# A minibinder against a SAVED domain protein

The binder covers an exposed β-strand and the face of a neighboring helix on a SAVED domain-containing protein from Pseudomonas aeruginosa. All structures and binding effects described here come from computational prediction, not from experiment.

Target sequence: MALSTFPPRPTPAHMREASTENTLSLVDRFEGRHLREGVTWGELKAPVVDFLKARLSEEPVMRLFLETHSSVAFLAGSALRFKDGADVEIVQRGDRNPGIVWNSNDGCDGLPPVITSETVGIGKDIALAVGLTRDPTKMVMDYVAKCLPEVGAIVHVAPADGFSQRAIAGGQHAASVAAAISEAVRAIRQPGATVHIFLVAPNAFSFMLGQQAEAMGKCIPYEFDFSGQIDGSYQATFNI

Starting binder, 78 residues: GVEAFYDEERDEVYFSLEGVDFIVRRRGGLLVLSFDGYKIFVPYVSSPSARNLYDIFLENLPEVLRYARDLLEELRRR

Here is the predicted structure of the unmutated complex.
């Protein structure tokens, strides 16, 4: 099963989906990394959710190829919940490898993340800054201070062994880190609060954090806008 | 090593590190260390012999101190 917002890389024949009905491409909605004029993030939600829910109803055990923005990977996870019977393994692509299959039971464990929070205002909302491959802290803090007065706390997530492409060992490690983040958010979340999510992480991880979205409450993932103004560096995508 | 006080009524542990006073609370599988608007979320283990939060705090003390020191060092760089 494949979901794309970027042109997908070639997949080995033994790993490919057999049918075009198991593929959703939204690449035509983008010009490079940016939405084409007139296209909104919000209008992409229903096609993605409907596609995934239809596949789940046919077969709850699936292998998913994600060549997407991180917010779309998060959305995909939120649509394929464990409690709905979803048993999903993610093909995590690297720069020089055809992909490694991540699933929550693959035995690839690692150290728990460093999770902290700081109070930044009186609002009840939470900004969740997840840095695994690179550190988003400065950019997120600046954006929140300028653009999100409703945020009262920022939750910072960093890998135990430093930021890198290898900060997460595999699927079991990713699932445990996602669960730890969800638990930390729940420990401080107030009723009715929105969790504003900023991800610098592998897509397989973003998917697994998306599977925790219901436990974290109302979530909005953000995309970095490389073409925006200095004070418009992030863009809200969709409500989950 | 570290001077700590357990408030049994509130189920809280108080300790000081490098001149900073922390309050420790239990939330699910986490010890939550708090000072001055900051929180640190420390996963913990507990033995069958742990009777209360203070026992758990002592069993996890090396990790608690490491996380606390790391945050204090990070804040000094700001």
């Amino acid at each position: 099963m494949a979901l794309s917002t970027f042109p997908p890389r070639p997949t080995p024949a033994h790993m490919r989906e057999a049918s075009t009905e198991n593929t959703l491409s939204l690449v035509d909605r983008f010009e490079g990394r940016h939405l084409r004029e007139g296209v909104t993030w919000g209008e992409l939600k229903a096609p993605v959710v409907d596609f995934l829910k239809a596949r789940l109803s046919e077969e709850p055990v699936m292998r998913l190829f994600l060549e997407t923005h991180s917010s779309v990977a998060f959305l995909a996870g939120s649509a394929l919940r464990f409690k709905d019977g979803a048993d999903v393994e993610i093909v995590q692509r690297g720069d020089r490898n055809p992909g490694i299959v991540w699933n929550s039971n693959d035995g690839c464990d690692g150290l728990p993340p460093v999770i902290t929070s700081e109070t930044v205002g009186i609002g009840k909302d939470i900004a969740l800054a997840v840095g695994l491959t690179r550190d988003p802290t400065k950019m997120v803090m600046d954006y929140v201070a300028k653009c999100l007065p409703e945020v009262g706390a920022i939750v910072h997530v960093a890998p135990a062994d430093g930021f890198s492409q290898r900060a997460i060992a595999g699927g079991q490690h990713a699932a445990s880190v996602a669960a730890a983040i969800s638990e930390a958010v729940r420990a401080i979340r107030q009723p009715g609060a929105t969790v504003h999510i900023f991800l610098v992480a592998p897509n397989a991880f973003s998917f697994m954090l998306g599977q925790q979205a219901e436990a974290m409450g109302k979530c909005i993932p953000y995309e970095f806008d490389f073409s925006g103004q200095i004070d418009g560096s992030y863009q809200a995508t969709f409500n989950i | 090593g570290v001077e700590a006080f357990y408030d049994e009524e509130r189920d809280e542990v108080y300790f000081s590190l490098e001149g900073v006073d922390f309050i420790v609370r239990r939330r699910g599988g986490l010890l939550v260390l708090s000072f001055d608007g900051y929180k640190i979320f420390v996963p913990y283990v507990s033995s069958p012999s742990a009777r209360n939060l203070y026992d758990i705090f002592l069993e996890n003390l090396p990790e608690v101190l490491r996380y606390a020191r790391d945050l204090l060092e990070e804040l000094r760089r700001r």

The target's strand runs from V114 to T119, after a loop containing P112 and P113. Its helix presents A180, E183, A184, A187 and I188. The binder pairs its own strand, around residues 38 to 41, with the target's through backbone hydrogen bonds. Every mutation is in the binder, and each design is built on and compared with the best design so far.

## The binder's helix and central strand

Y67R replaces a tyrosine on the binder's helix that rests against the target's V114. Under this mutation, predicted affinity moves upward, and R67 is carried forward. The arginine still packs on V114, so the contacts alone do not explain the gain.

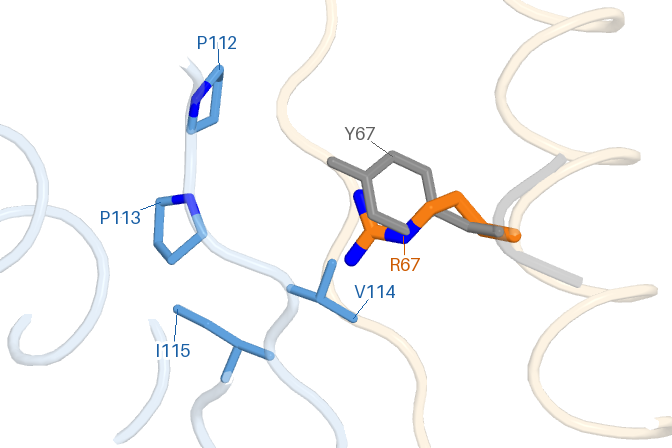
Y67R near target P112 to I115, with the old side chain in gray, the new one in orange and target residues in blue. These views use one predicted model apiece and draw its polar contacts as dashes; the discussion ignores those that don't recur across predictions.

F41Y adds a hydroxyl to a ring that touches both the target's strand (I115, T116, S117) and its helix (A184, I188), while the backbone of F41 hydrogen-bonds to I115. With F41Y, the binder likely ranks far below the best design so far. No reliable pose emerges. This largely nonpolar site probably lacks the room or a partner for a hydroxyl.

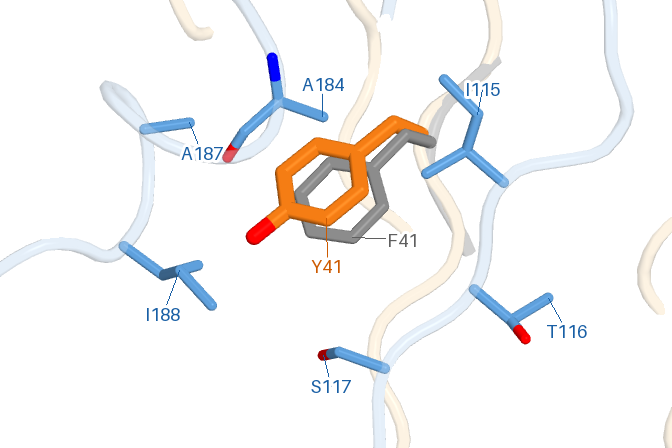
F41Y laid onto the earlier pose, among target I115, S117, A184 and I188.

F41L puts a smaller hydrophobic side chain in place of the same ring. This is probably a much worse binder, again without a convincing placement. Hydrophobicity alone seems insufficient, since leucine may not span strand and helix as the flat ring does.

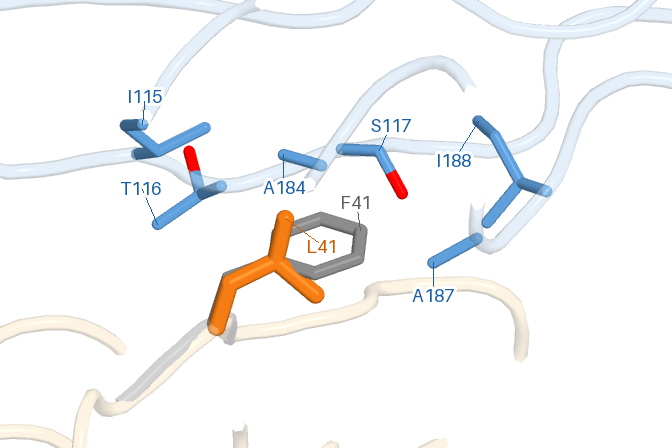
F41L laid onto the earlier pose, among target I115, S117, A184 and I188.

## Facing the target's helix

R27Q removes the charge from a binder residue lying against the target's A187. Predicted affinity following this mutation turns out about the same, and R27 stays. Glutamine keeps the A187 contact, and elsewhere the binder's P43 settles against the target's P112. The charge seems to matter little here.

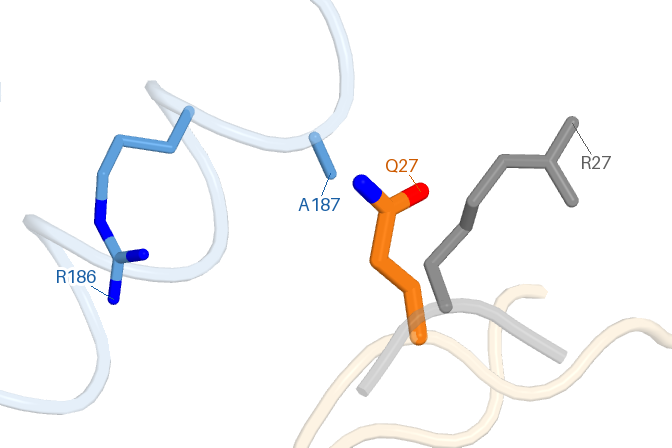
R27Q beside target R186 and A187.

L30F enlarges a binder leucine that sits on the target's E183 and A184. According to the structural model, it sharply decreases binding, and the binder cannot be placed with confidence. The ring may be too bulky to fit so close to the helix.

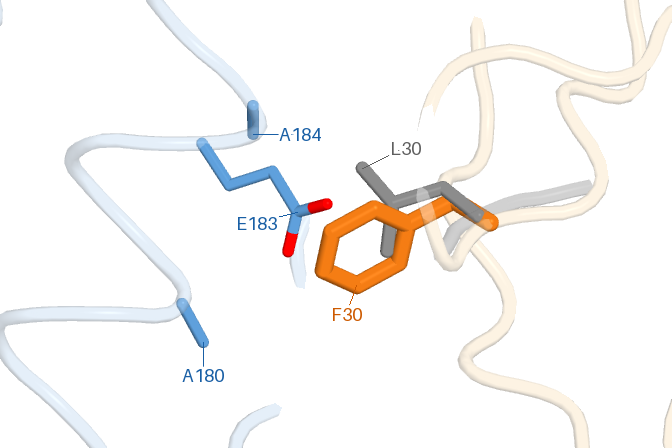
L30F laid onto the earlier pose, beside target A180, E183 and A184.

## Along the paired strands

Y38F takes the hydroxyl off a binder ring that lies against the target's E118. Under this mutation, modelled affinity rises, and F38 joins R67. The ring still packs on E118. The hydroxyl had no evident target partner, so removing it may save some cost of shedding water, though the contacts cannot confirm that.

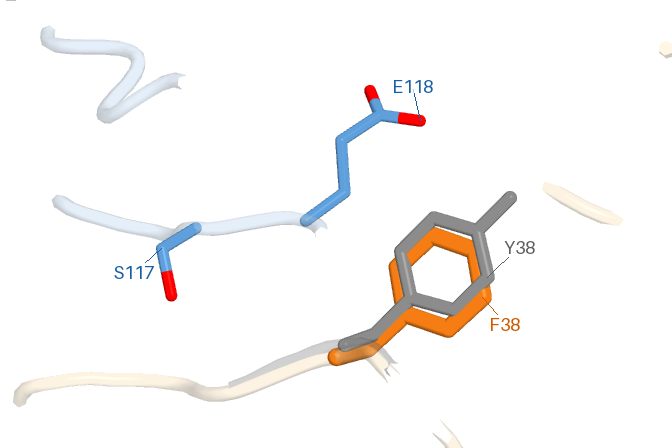
Y38F beside target S117 and E118.

G37K gives a side chain to a binder loop residue whose backbone hydrogen-bonds to the target's T119. With G37K, the binder likely ranks above the best design so far, and the mutation is kept. The lysine retains the backbone-to-backbone bond with T119, packs against E118 and T119, and forms a salt bridge with E118. That charge pairing, impossible for glycine, plausibly explains the gain.

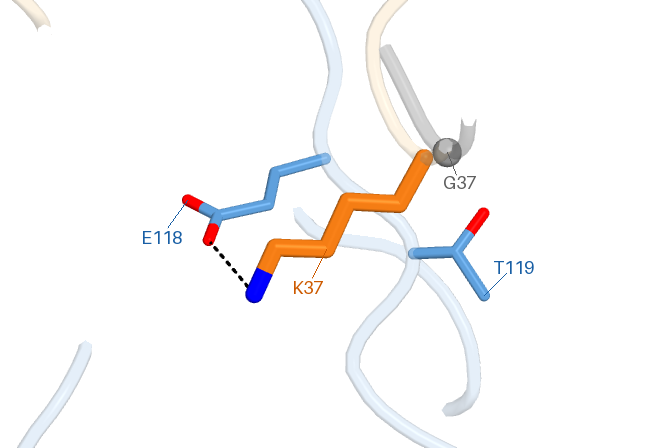
G37K beside target E118 and T119.

K39E reverses the charge of a binder residue that pairs with the backbone of the target's S117 and leans on I188. The result is probably a far weaker binder, so K39 stays. The backbone bond survives, but the I188 contact disappears, as does the packing of the binder's I40 on T116. Glutamate has less hydrocarbon to offer isoleucine, and its charge may be unwelcome on a surface already carrying E118 and E183.

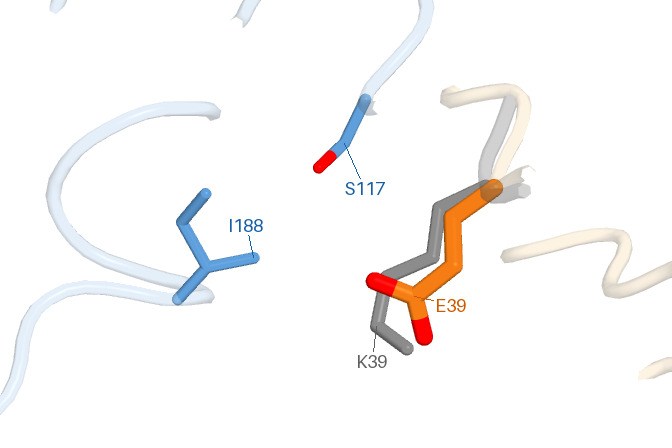
K39E beside target S117 and I188.

L71Y changes a leucine on the binder's helix that has no consistent contact with the target. Computed affinity following this mutation turns out higher, and Y71 is retained. The tyrosine packs on the target's T116, suggesting that its longer reach closes a gap leucine left open.

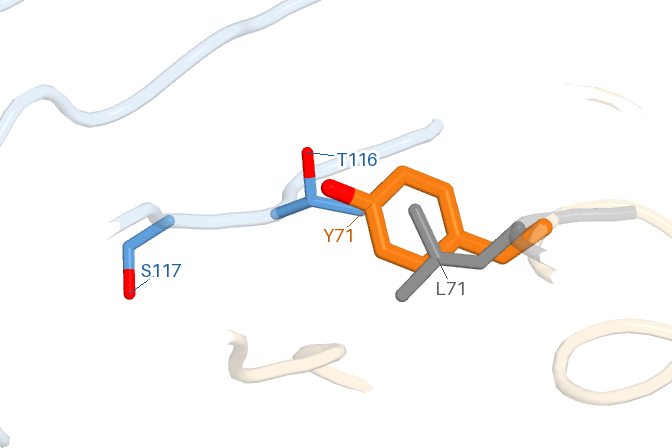
L71Y beside target T116 and S117.

P43V replaces a proline on the binder's pairing strand that only grazes the target's P112. According to the model, it greatly reduces binding, and P43 stays. Valine does pack on P112, but the binder's R67, by now hydrogen-bonded to the backbone of P113, switches to that of I115. Proline's rigidity may hold this end of the interface in a geometry worth more than the added contact.

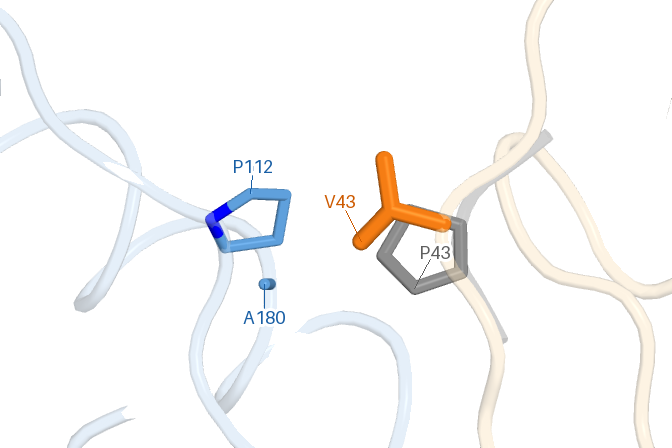
P43V beside target P112 and A180.

K39E is tried again, now with Y71 present, replacing the lysine that contacts the target's S117 and I188. Predicted affinity again drops steeply. Glutamate keeps the backbone pairing and adds a hydrogen bond to S117, but the I188 contact goes, along with the bond from the binder's R67 to P113. Lost I188 packing and reversed charge are common to both attempts, making them the likelier causes.

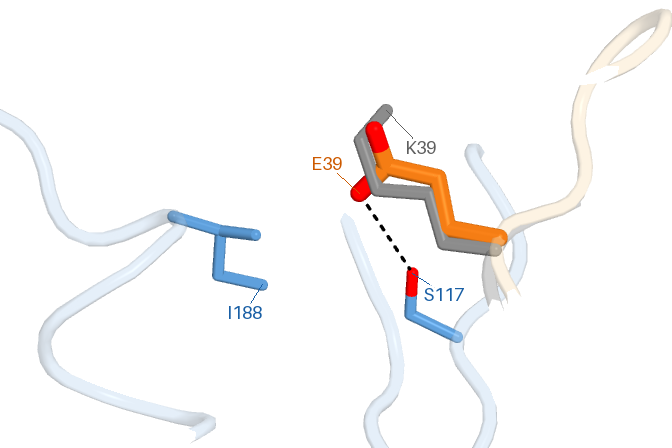
K39E in the Y71 background, beside target S117 and I188.

## Away from the contact surface

Y54F removes a hydroxyl from a residue on the binder's helix with no lasting target contact. With Y54F, the binder likely ranks alongside the best design so far, which remains unchanged. Phenylalanine makes no steady contact either, so the target probably senses little difference.

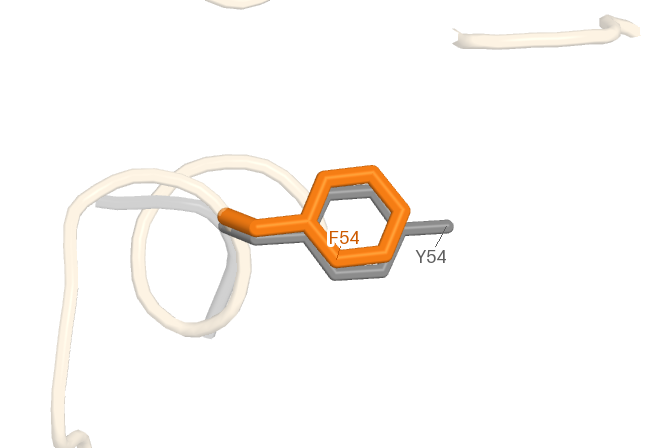
Y54F, with no target residue close enough to be drawn.

## The target's helix and the strand beside it

L30F returns in the current background, replacing the leucine on the target's E183 and A184. Once more this is probably a much poorer binder, with no dependable pose. The mutations adopted in between apparently do nothing to accommodate the ring.

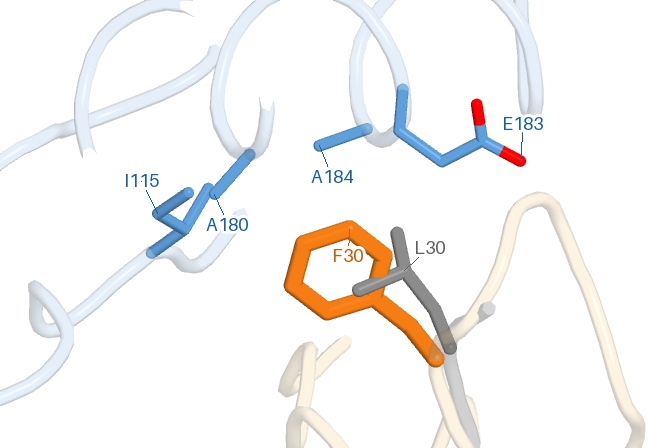
L30F laid onto the earlier pose, near target I115, A180, E183 and A184.

L30R offers a positive charge in place of that leucine, next to the target's acidic E183. Predicted affinity following the mutation turns out far lower, and the placement is again uncertain. Whatever attraction E183 might provide, the arginine and phenylalanine results together suggest a tight site that needs a compact nonpolar side chain.

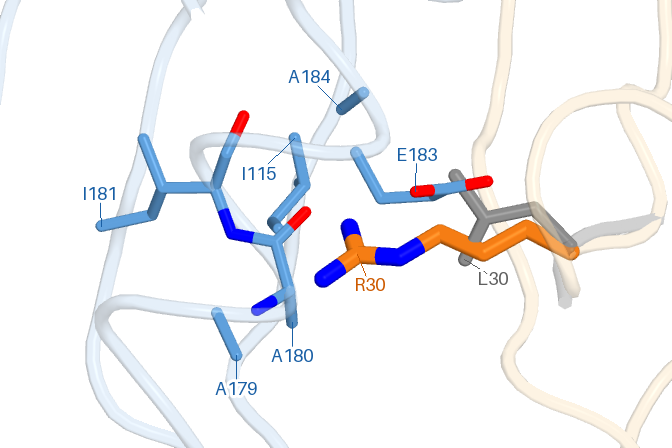
L30R laid onto the earlier pose, near target I115, A180, E183 and A184.

F41K puts a flexible, charged side chain where the ring bridges the target's I115, A184 and I188. According to the model, it severely weakens binding. The binder adopts a different pose, in which K41 has no stable target contact. Losing the ring and having to bury a charge probably make the original arrangement untenable.

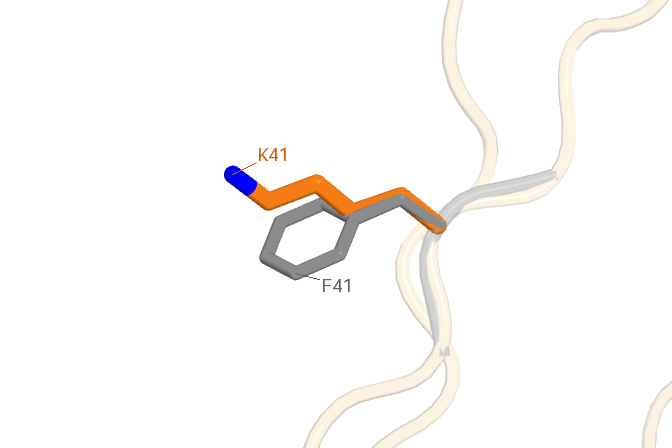
F41K with the old binder laid onto the new pose, and no target residue close enough to be drawn.

K37R exchanges positive side chains at the binder position that forms a salt bridge with the target's E118 and a backbone bond with T119. Under this mutation, predicted affinity hardly moves, and K37 stays. Arginine preserves both interactions and the packing on E118, so either long, basic residue appears to serve.

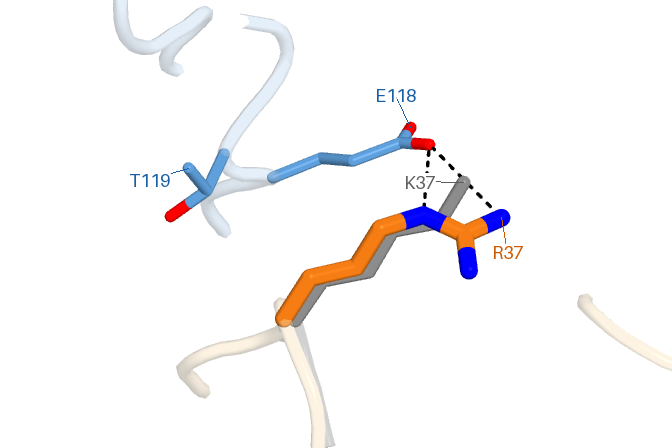
K37R beside target E118 and T119.

F41N substitutes a small polar amide for the ring between the target's strand and helix. With F41N, the binder likely ranks far below the best design so far, and no credible pose is found. Taken with tyrosine, leucine and lysine, this suggests that the site needs both phenylalanine's shape and its nonpolar character.

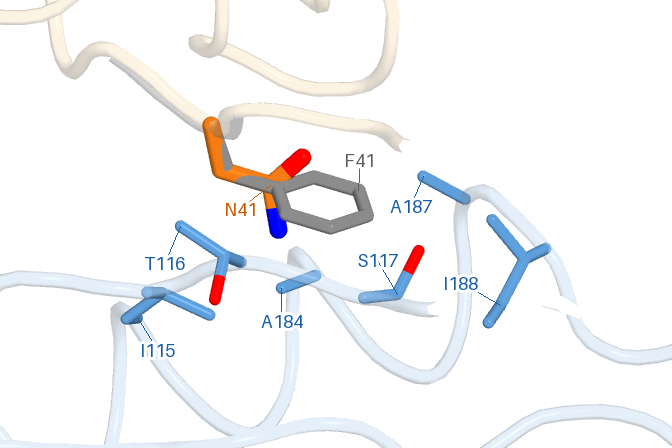
F41N laid onto the earlier pose, among target I115, S117, A184 and I188.

## What this target wants from a binder

The best design overall carries G37K/Y38F/Y67R/L71Y. It is predicted to bind far better than the starting design, with a confidently modelled interface.

Final binder: GVEAFYDEERDEVYFSLEGVDFIVRRRGGLLVLSFDKFKIFVPYVSSPSARNLYDIFLENLPEVLRRARDYLEELRRR

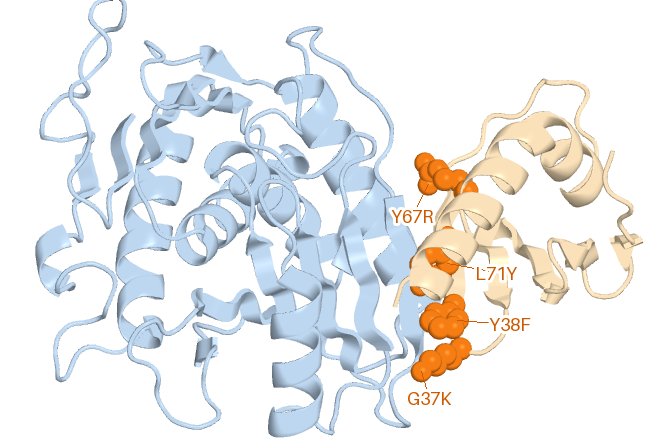
The final complex, with the target in pale blue, the binder in pale orange and side chains that differ from the start as orange spheres.

The predictions favor a binder that pairs with the target's strand, with the backbones of binder residues 41, 39 and 37 bonded to I115, S117 and T119, while also covering the adjacent helix. The core is selective. Position 41 wants phenylalanine between I115, A184 and I188, position 30 wants leucine on E183 and A184, and position 39 favors lysine reaching I188.

The predicted gains lie around that core. The target's E118 suits lysine or arginine at binder position 37 and phenylalanine at 38, and it also forms a salt bridge with the binder's R78. From the binder's helix, tyrosine is favored at 71, reaching T116, and arginine at 67, which ends up bonded to the backbone of P113. Positions 27 and 54 tolerate the mutations tried.

The predictions argue against smaller, polar or charged replacements for F41, larger side chains at 30, glutamate at 39 and valine in place of P43. The last two show that a new contact can come with much weaker predicted binding when existing ones are lost.